# Side-chain recognition between a minibinder and gamma-soluble NSF attachment protein

The target, gamma-soluble NSF attachment protein from rosids (possibly a single domain): MFSVTQRYLDAAPLQLKFGLAASKCNATNSQCKAYLSAIIIYLYTNDYKQAEMCYNDCSQIDAFCKSDQNRCASNLLAAYSDGDIEEIKRIAQSSSISNLDHSMIRLARKLPTGDVSALKGNTARQEDQPLDENDLT

The starting 82-residue minibinder: SLKELVSLFLESFKLALELARDEEDPEDAYHEIHRNLQKRFRDIGKEIKKNSGDKDETKEIAYVIKEALIKSKEILRSSLEQ

Here is the predicted structure of the unmutated complex.
């Protein structure tokens, strides 16, 4: 259902604005949690590219770059890029995500893995072998 | 500022309620979203107070959070009445 994706596209920017406001209040841990939350929301909407761009933009912030939330986001994006469904599920239950809001914990448990192989089917070890697809057909 | 942060919390809350309107049980979702918001207010308040160290600033933070929680109940009530 495409309407769900549009509604969450509004929620992710609010998390980014919240993170900036939190940093102005010296609440850097809350800032970093907000950035991880925004990345998870973009992944939930099946928009890996937006999630990756969001991660790269947020990583320009020193507090986030050094955070546990950054490492969690990096590992989660890599798992999606590799099509590693079991790693996605493992990270979704990690301590970094378990320390988020309960709504975000529940959202992370619903992260889409059904299209991961189709979306990133050639991103694993075989991504640079598009020309070999006919050798065994 | 804290007041800007509270405004963003309430805006996010309104959006979350709007998203929950299409749930099978919107009223249950509304209450859960409100409970999560209350926890978010408490958690951010603790972090800001931890970094403050000033007793008078701590009281101001608590007052602002209390006002925000009252406003969130008004928003919830309005959403439940729709």

The site comprised a helical face of the target from Val4 to Cys25, the turn from Asn26 to Ser30, and a patch around Asp101 and His102. The binder's first helix lay along the face, and its second reached the turn and the patch. Structures and outcomes alike came from computation, not experiment. Each mutant was made from the incumbent, the best design so far, and compared with it.

Mutant 1 had isoleucine in place of Phe9, which packed on target Phe18, and threonine in place of Glu47, which hydrogen-bonded to target Ser30 and the backbone of Thr28 through Ser30. Predicted binding was reduced. No reliable pose emerged, though threonine may have been too short to reach the turn.

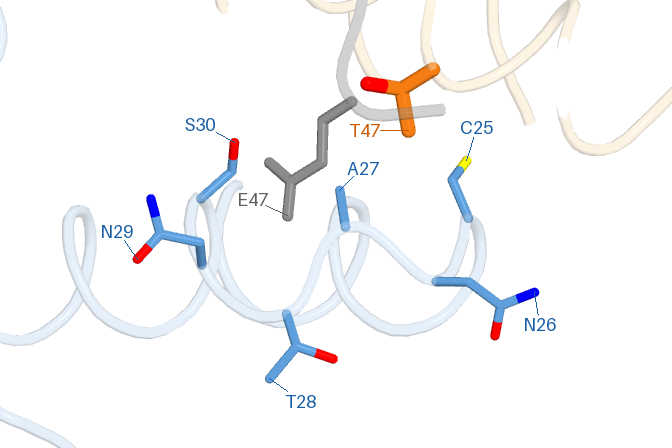
Threonine in place of Glu47 near target Thr28, Asn29 and Ser30, with the old side chain gray, the new orange and target residues blue. Here and below, any dashes link polar atoms that lie close in one sampled model; the description keeps to bonds found in a majority of the models.

Mutant 2 had phenylalanine in place of Leu2, which grazed target Cys25, and tyrosine in place of Leu5, which packed on target Phe18, Ala21 and Ala22. The calculation disfavored it. Its placement was uncertain; the aromatic rings may have crowded this surface.

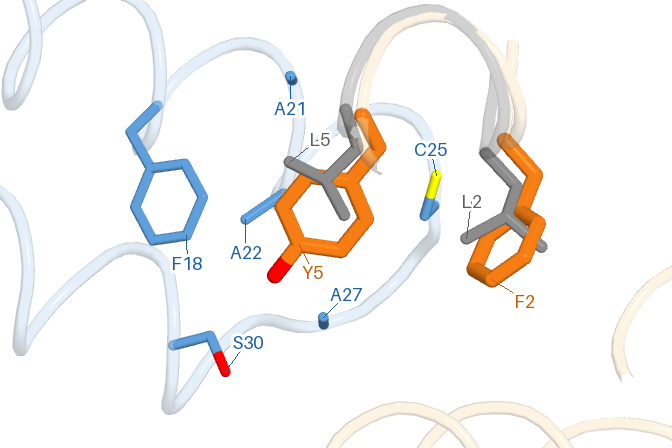
Tyrosine in place of Leu5 and phenylalanine in place of Leu2, near target Phe18, Ala21, Ala22 and Cys25.

Mutant 3 had alanine in place of Ser1, which brushed target Lys24 and Cys25, and valine in place of Leu8, which lay against target Lys17. The pair was predicted to be neutral. Ala1 packed on target Lys24 and Val8 on target Lys17 and Phe18, so a smaller hydrophobe apparently sufficed at position 8.

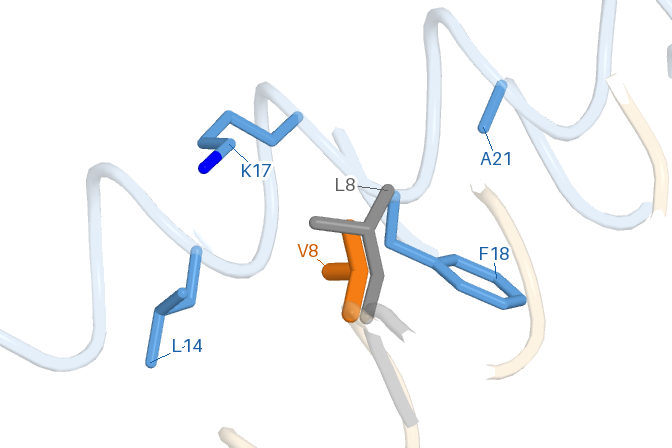
Valine in place of Leu8, beside target Lys17 and Phe18.

Mutant 4 had valine in place of Leu8, beside target Lys17, and glutamine in place of Glu47, at the target's turn. Predicted binding was essentially unchanged. Val8 again added target Phe18, while Gln47 packed on target Ala27 without the former hydrogen bonds. Those bonds seemed dispensable here, perhaps because glutamine preserved glutamate's shape.

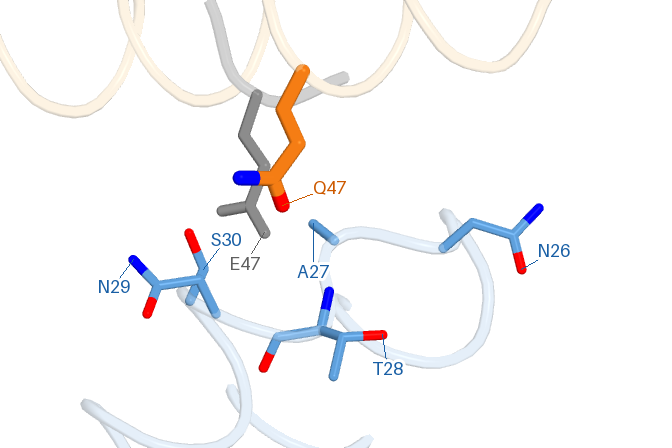
Glutamine in place of Glu47, beside target Asn26 through Ser30.

Mutant 5 had lysine in place of Arg40, the salt-bridge partner of target Asp101, and valine in place of Glu47, which bonded to the turn. By the model, it was less likely to bind. No dependable pose resulted. Lysine conserved the charge, making the short, nonpolar valine the likelier cause.

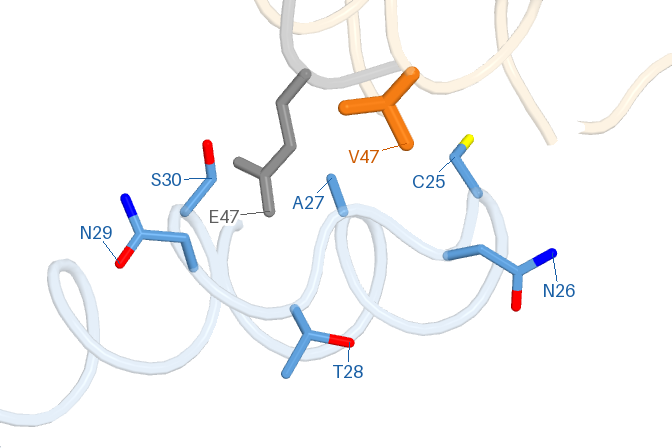
Valine in place of Glu47, near target Cys25 through Ser30.

Mutant 6 had alanine in place of Leu19, which packed on target Arg7, and serine in place of Glu47, at the turn. Predicted binding was far weaker. The model could not place the binder with confidence; shortening both side chains plausibly removed support at opposite ends of the interface.

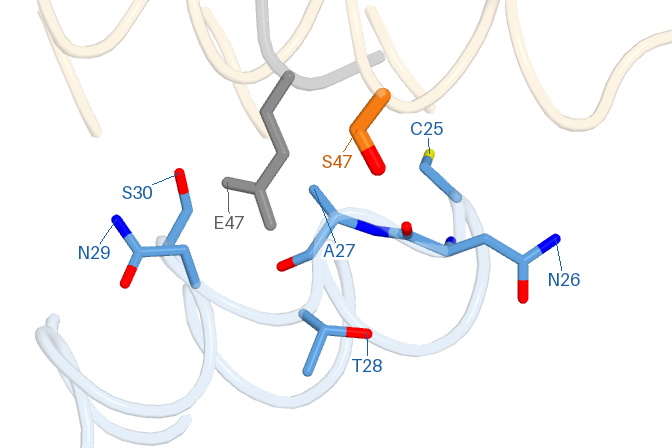
Serine in place of Glu47, near target Cys25 through Ser30.

Mutant 7 had asparagine in place of Leu15, which covered target Asp10 and Ala11, and serine in place of Ile44, in light contact with target Phe18, Ala22, Ala27 and Ser30. The edits were predicted to be deleterious. The pose was unresolved, but two polar replacements probably sacrificed hydrophobic burial.

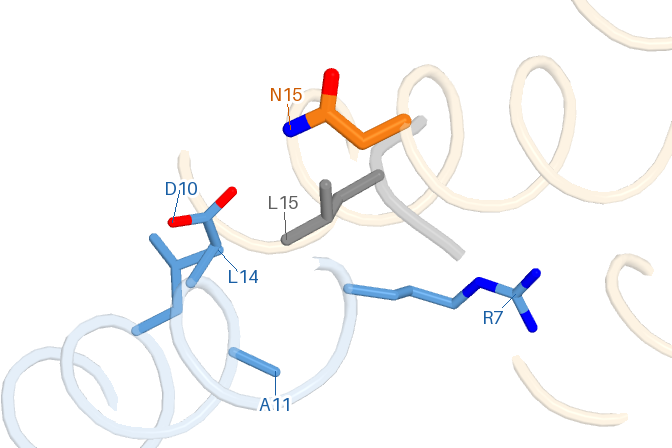
Asparagine in place of Leu15, near target Arg7, Asp10, Ala11 and Leu14.

Mutant 8 had tyrosine in place of Glu11, which rested on target Leu14, and lysine in place of Glu47, which accepted hydrogen bonds from the turn. The calculation disfavored it, and no trustworthy pose emerged. Lysine's positive charge may have suited the turn's backbone NH groups poorly, though tyrosine's bulk could also have mattered.

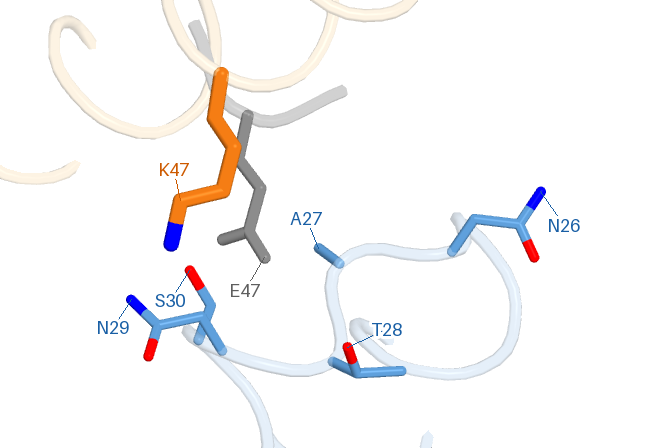
Lysine in place of Glu47, overlaid on the incumbent's pose near target Asn26 through Ser30.

Mutant 9 had asparagine in place of Arg40, paired with target Asp101, and glycine in place of Asn51, which hydrogen-bonded to the backbone of target Asn26. Predicted binding held about level. Asn40 hydrogen-bonded to target Asp101, perhaps standing in for the salt bridge, and Gly51 made no lasting contact. The incumbent remained the starting design.

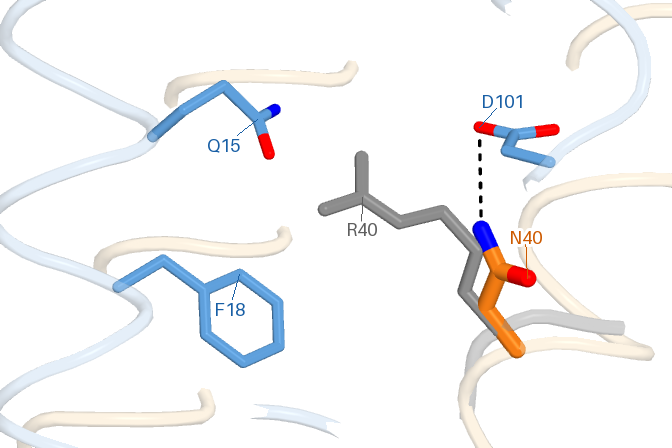
Asparagine in place of Arg40, with target Gln15, Phe18 and Asp101.

Mutant 10 had glycine in place of Ser7, which lacked a persistent target contact, and serine in place of Asn36, which skimmed target His102 and Ser103. Predicted binding was improved, and this became the incumbent. Gly7 stayed clear of the target, while Ser36 hydrogen-bonded to the backbone of target His102. Binder Glu4, Arg40 and Ile44 gained contacts with target Lys24, Gln15 and Ser30, respectively, as binder Phe9 loosened from target Phe18. The smaller serine may have let the helix settle, although neither edit was tested alone.

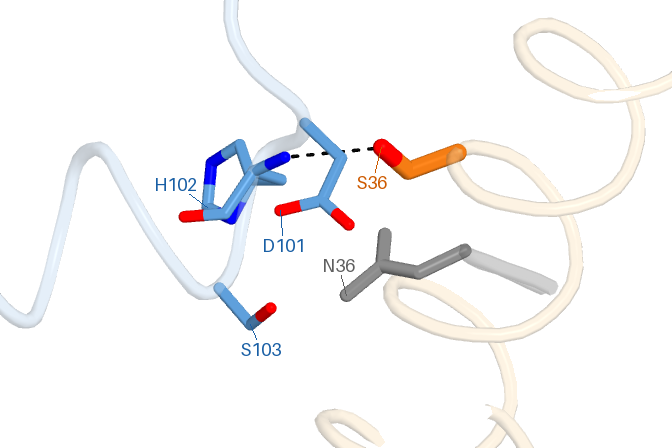
Serine in place of Asn36, beside target Asp101, His102 and Ser103.

Mutant 11 had alanine in place of Phe9, now only grazing target Phe18, and glutamine in place of Ser12, which brushed target Leu14. Predicted binding was much stronger, and both edits were carried forward. Ala9, Gln12 and binder Arg40 all packed on target Phe18; Gln12 also packed on target Leu14 and hydrogen-bonded to target Gln15. Removing one ring while lengthening a neighbor probably gave the target's ring a better socket, outweighing lost salt bridges to target Lys24 and Arg106.

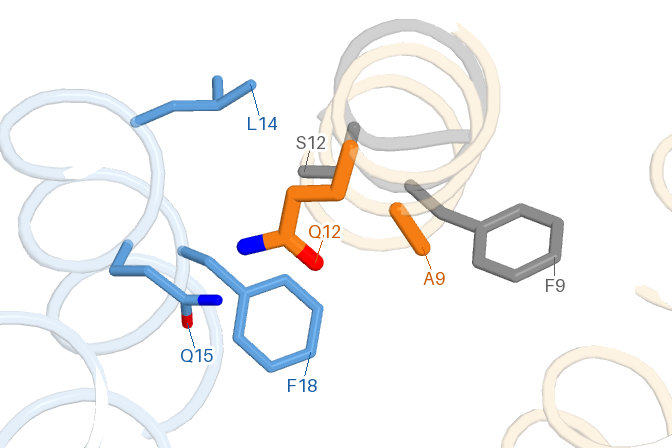
Glutamine in place of Ser12 and alanine in place of Phe9, with target Leu14, Gln15 and Phe18.

Mutant 12 had alanine in place of Glu4, which packed on target Ala21, and glutamate in place of Leu5, which covered target Phe18, Ala21, Ala22 and Cys25. It was predicted to be strongly deleterious. No reliable pose remained, plausibly because a carboxylate was a poor substitute for leucine on this nonpolar patch.

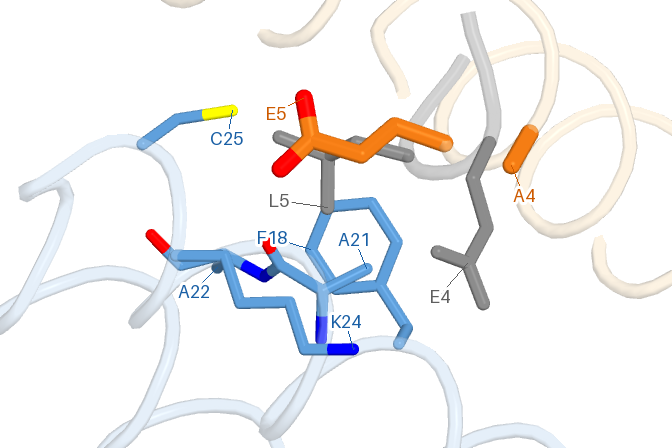
Glutamate in place of Leu5 and alanine in place of Glu4, near target Phe18, Ala21, Ala22 and Cys25.

Mutant 13 had isoleucine in place of Ala9 and phenylalanine in place of Ile44, both of which packed on target Phe18. The model found it far less likely to bind. Both new side chains touched that ring, but binder Gln12 and Arg40 lost their packing on it, suggesting an overfilled socket.

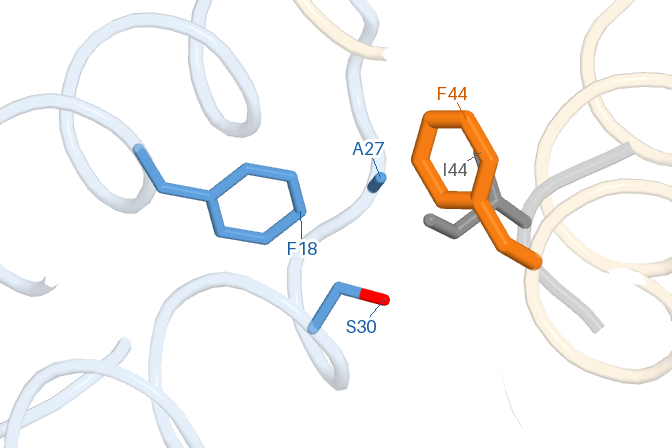
Phenylalanine in place of Ile44, with target Phe18, Ala27 and Ser30.

Mutant 14 had methionine in place of Glu11, against target Leu14, and leucine in place of Glu18, which glanced off target Arg7. The edits were predicted to be neutral and were not kept. Met11 retained the packing, and Leu18 packed on target Arg7 and hydrogen-bonded to it through its own backbone. Extra hydrophobicity apparently offered little at these positions.

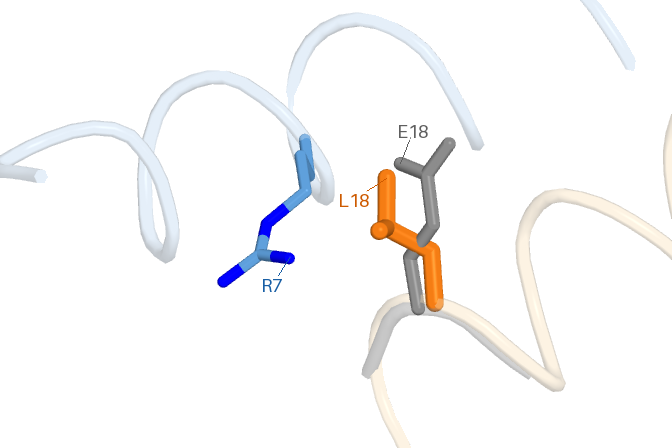
Leucine in place of Glu18, beside target Arg7.

Mutant 15 had leucine in place of Ser36 and histidine in place of Asn51, residues that hydrogen-bonded to the backbones of target His102 and Asn26, respectively. Predicted binding was sharply reduced. His51 kept asparagine's contacts, whereas Leu36 packed on target His102 without the hydrogen bond, and binder Glu23 lost a salt bridge to target Lys110. The bulkier, nonpolar residue at position 36 was the likelier cause.

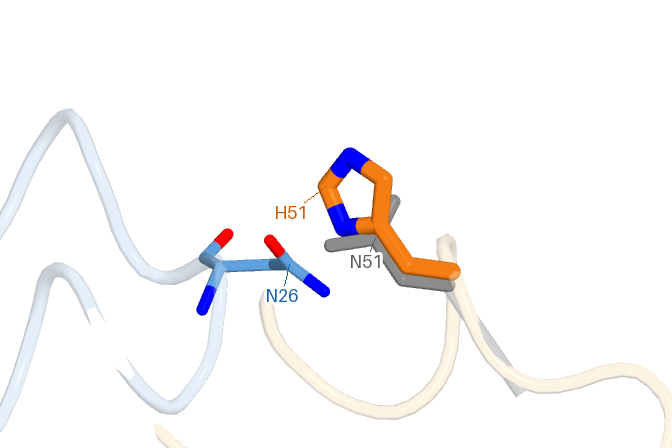
Histidine in place of Asn51, beside target Asn26.

Mutant 16 had methionine in place of Leu8, which packed on target Lys17 and Phe18, and leucine in place of Gln12, which lay on target Leu14 and Phe18 and bonded to target Gln15. The calculation disfavored it. Met8 additionally reached target Ala21, but Leu12 offered only packing, and binder Glu11 slipped off target Leu14. Losing the hydrogen bond may have outweighed the added contact.

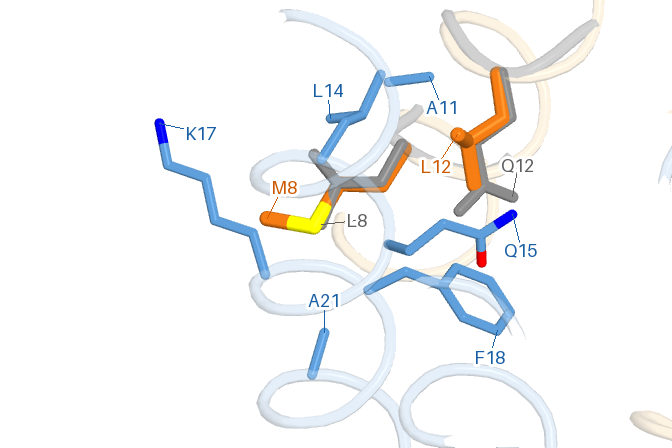
Methionine in place of Leu8 and leucine in place of Gln12, with target Leu14, Gln15, Lys17, Phe18 and Ala21.

Mutant 17 had alanine in place of Glu32, which packed on target His102, and lysine in place of Arg40, which lay on target Phe18 and formed a salt bridge with target Asp101. The pair was predicted to be beneficial, and this became the incumbent. Both new residues kept the same contacts, which therefore did not explain the gain.

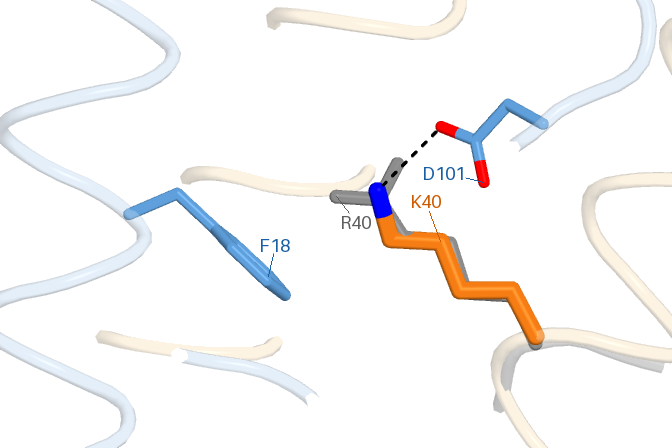
Lysine in place of Arg40, with target Phe18 and Asp101.

Mutant 18 had lysine in place of Leu15, which packed on target Arg7, Asp10 and Ala11, and histidine in place of Glu47, at the turn. Predicted binding was weaker. Lys15 formed a salt bridge with target Asp10 and bonded to the backbone of target Arg7, but left target Ala11. His47 traded glutamate's hydrogen bonds for one to the backbone of target Asn26, which binder Asn51 released, and binder Ile44 left target Phe18. The new polar contacts seemingly did not repay the disturbed packing.

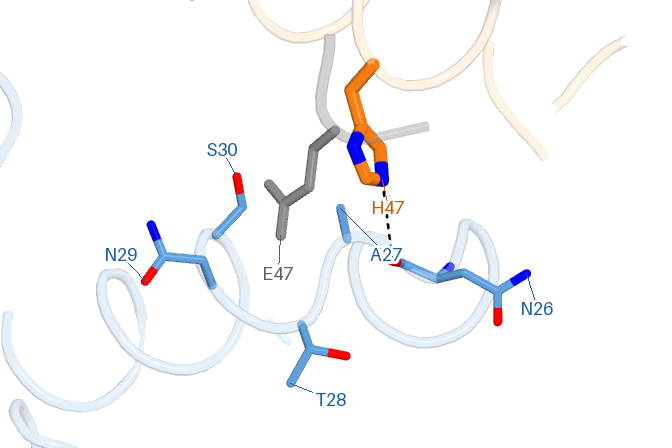
Histidine in place of Glu47, beside target Asn26 through Ser30.

The best design was mutant 17, carrying Gly7, Ala9, Gln12, Ala32, Ser36 and Lys40. Its modelled interface was confident, and its predicted binding was much stronger than that of the starting design.

The final sequence: SLKELVGLALEQFKLALELARDEEDPEDAYHAIHRSLQKKFRDIGKEIKKNSGDKDETKEIAYVIKEALIKSKEILRSSLEQ

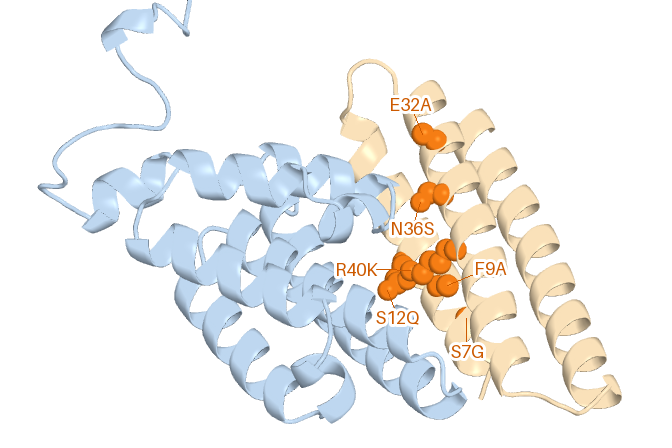
The final complex, with the target pale blue, the binder pale orange and side chains that differ from the start as orange spheres.

Although every edit was tested in a pair, the predictions favored a close-fitting socket for target Phe18, formed by leucine at binder position 5, leucine or valine at 8, alanine at 9, glutamine at 12 and isoleucine at 44. Leucines at 15 and 19 covered the target helix near Arg7. Among polar contacts, they favored Gln12 bonded to target Gln15, a small hydroxyl at 36 for the backbone of target His102, and a partner for target Asp101 at 40, with lysine (alongside Ala32) in the best design. Glutamate or glutamine suited position 47 at the turn.

The predictions disfavored mutants with added bulk around target Phe18, polar or charged replacements for Leu5 and Leu15, leucine at 12 or 36, and short or basic side chains at 47.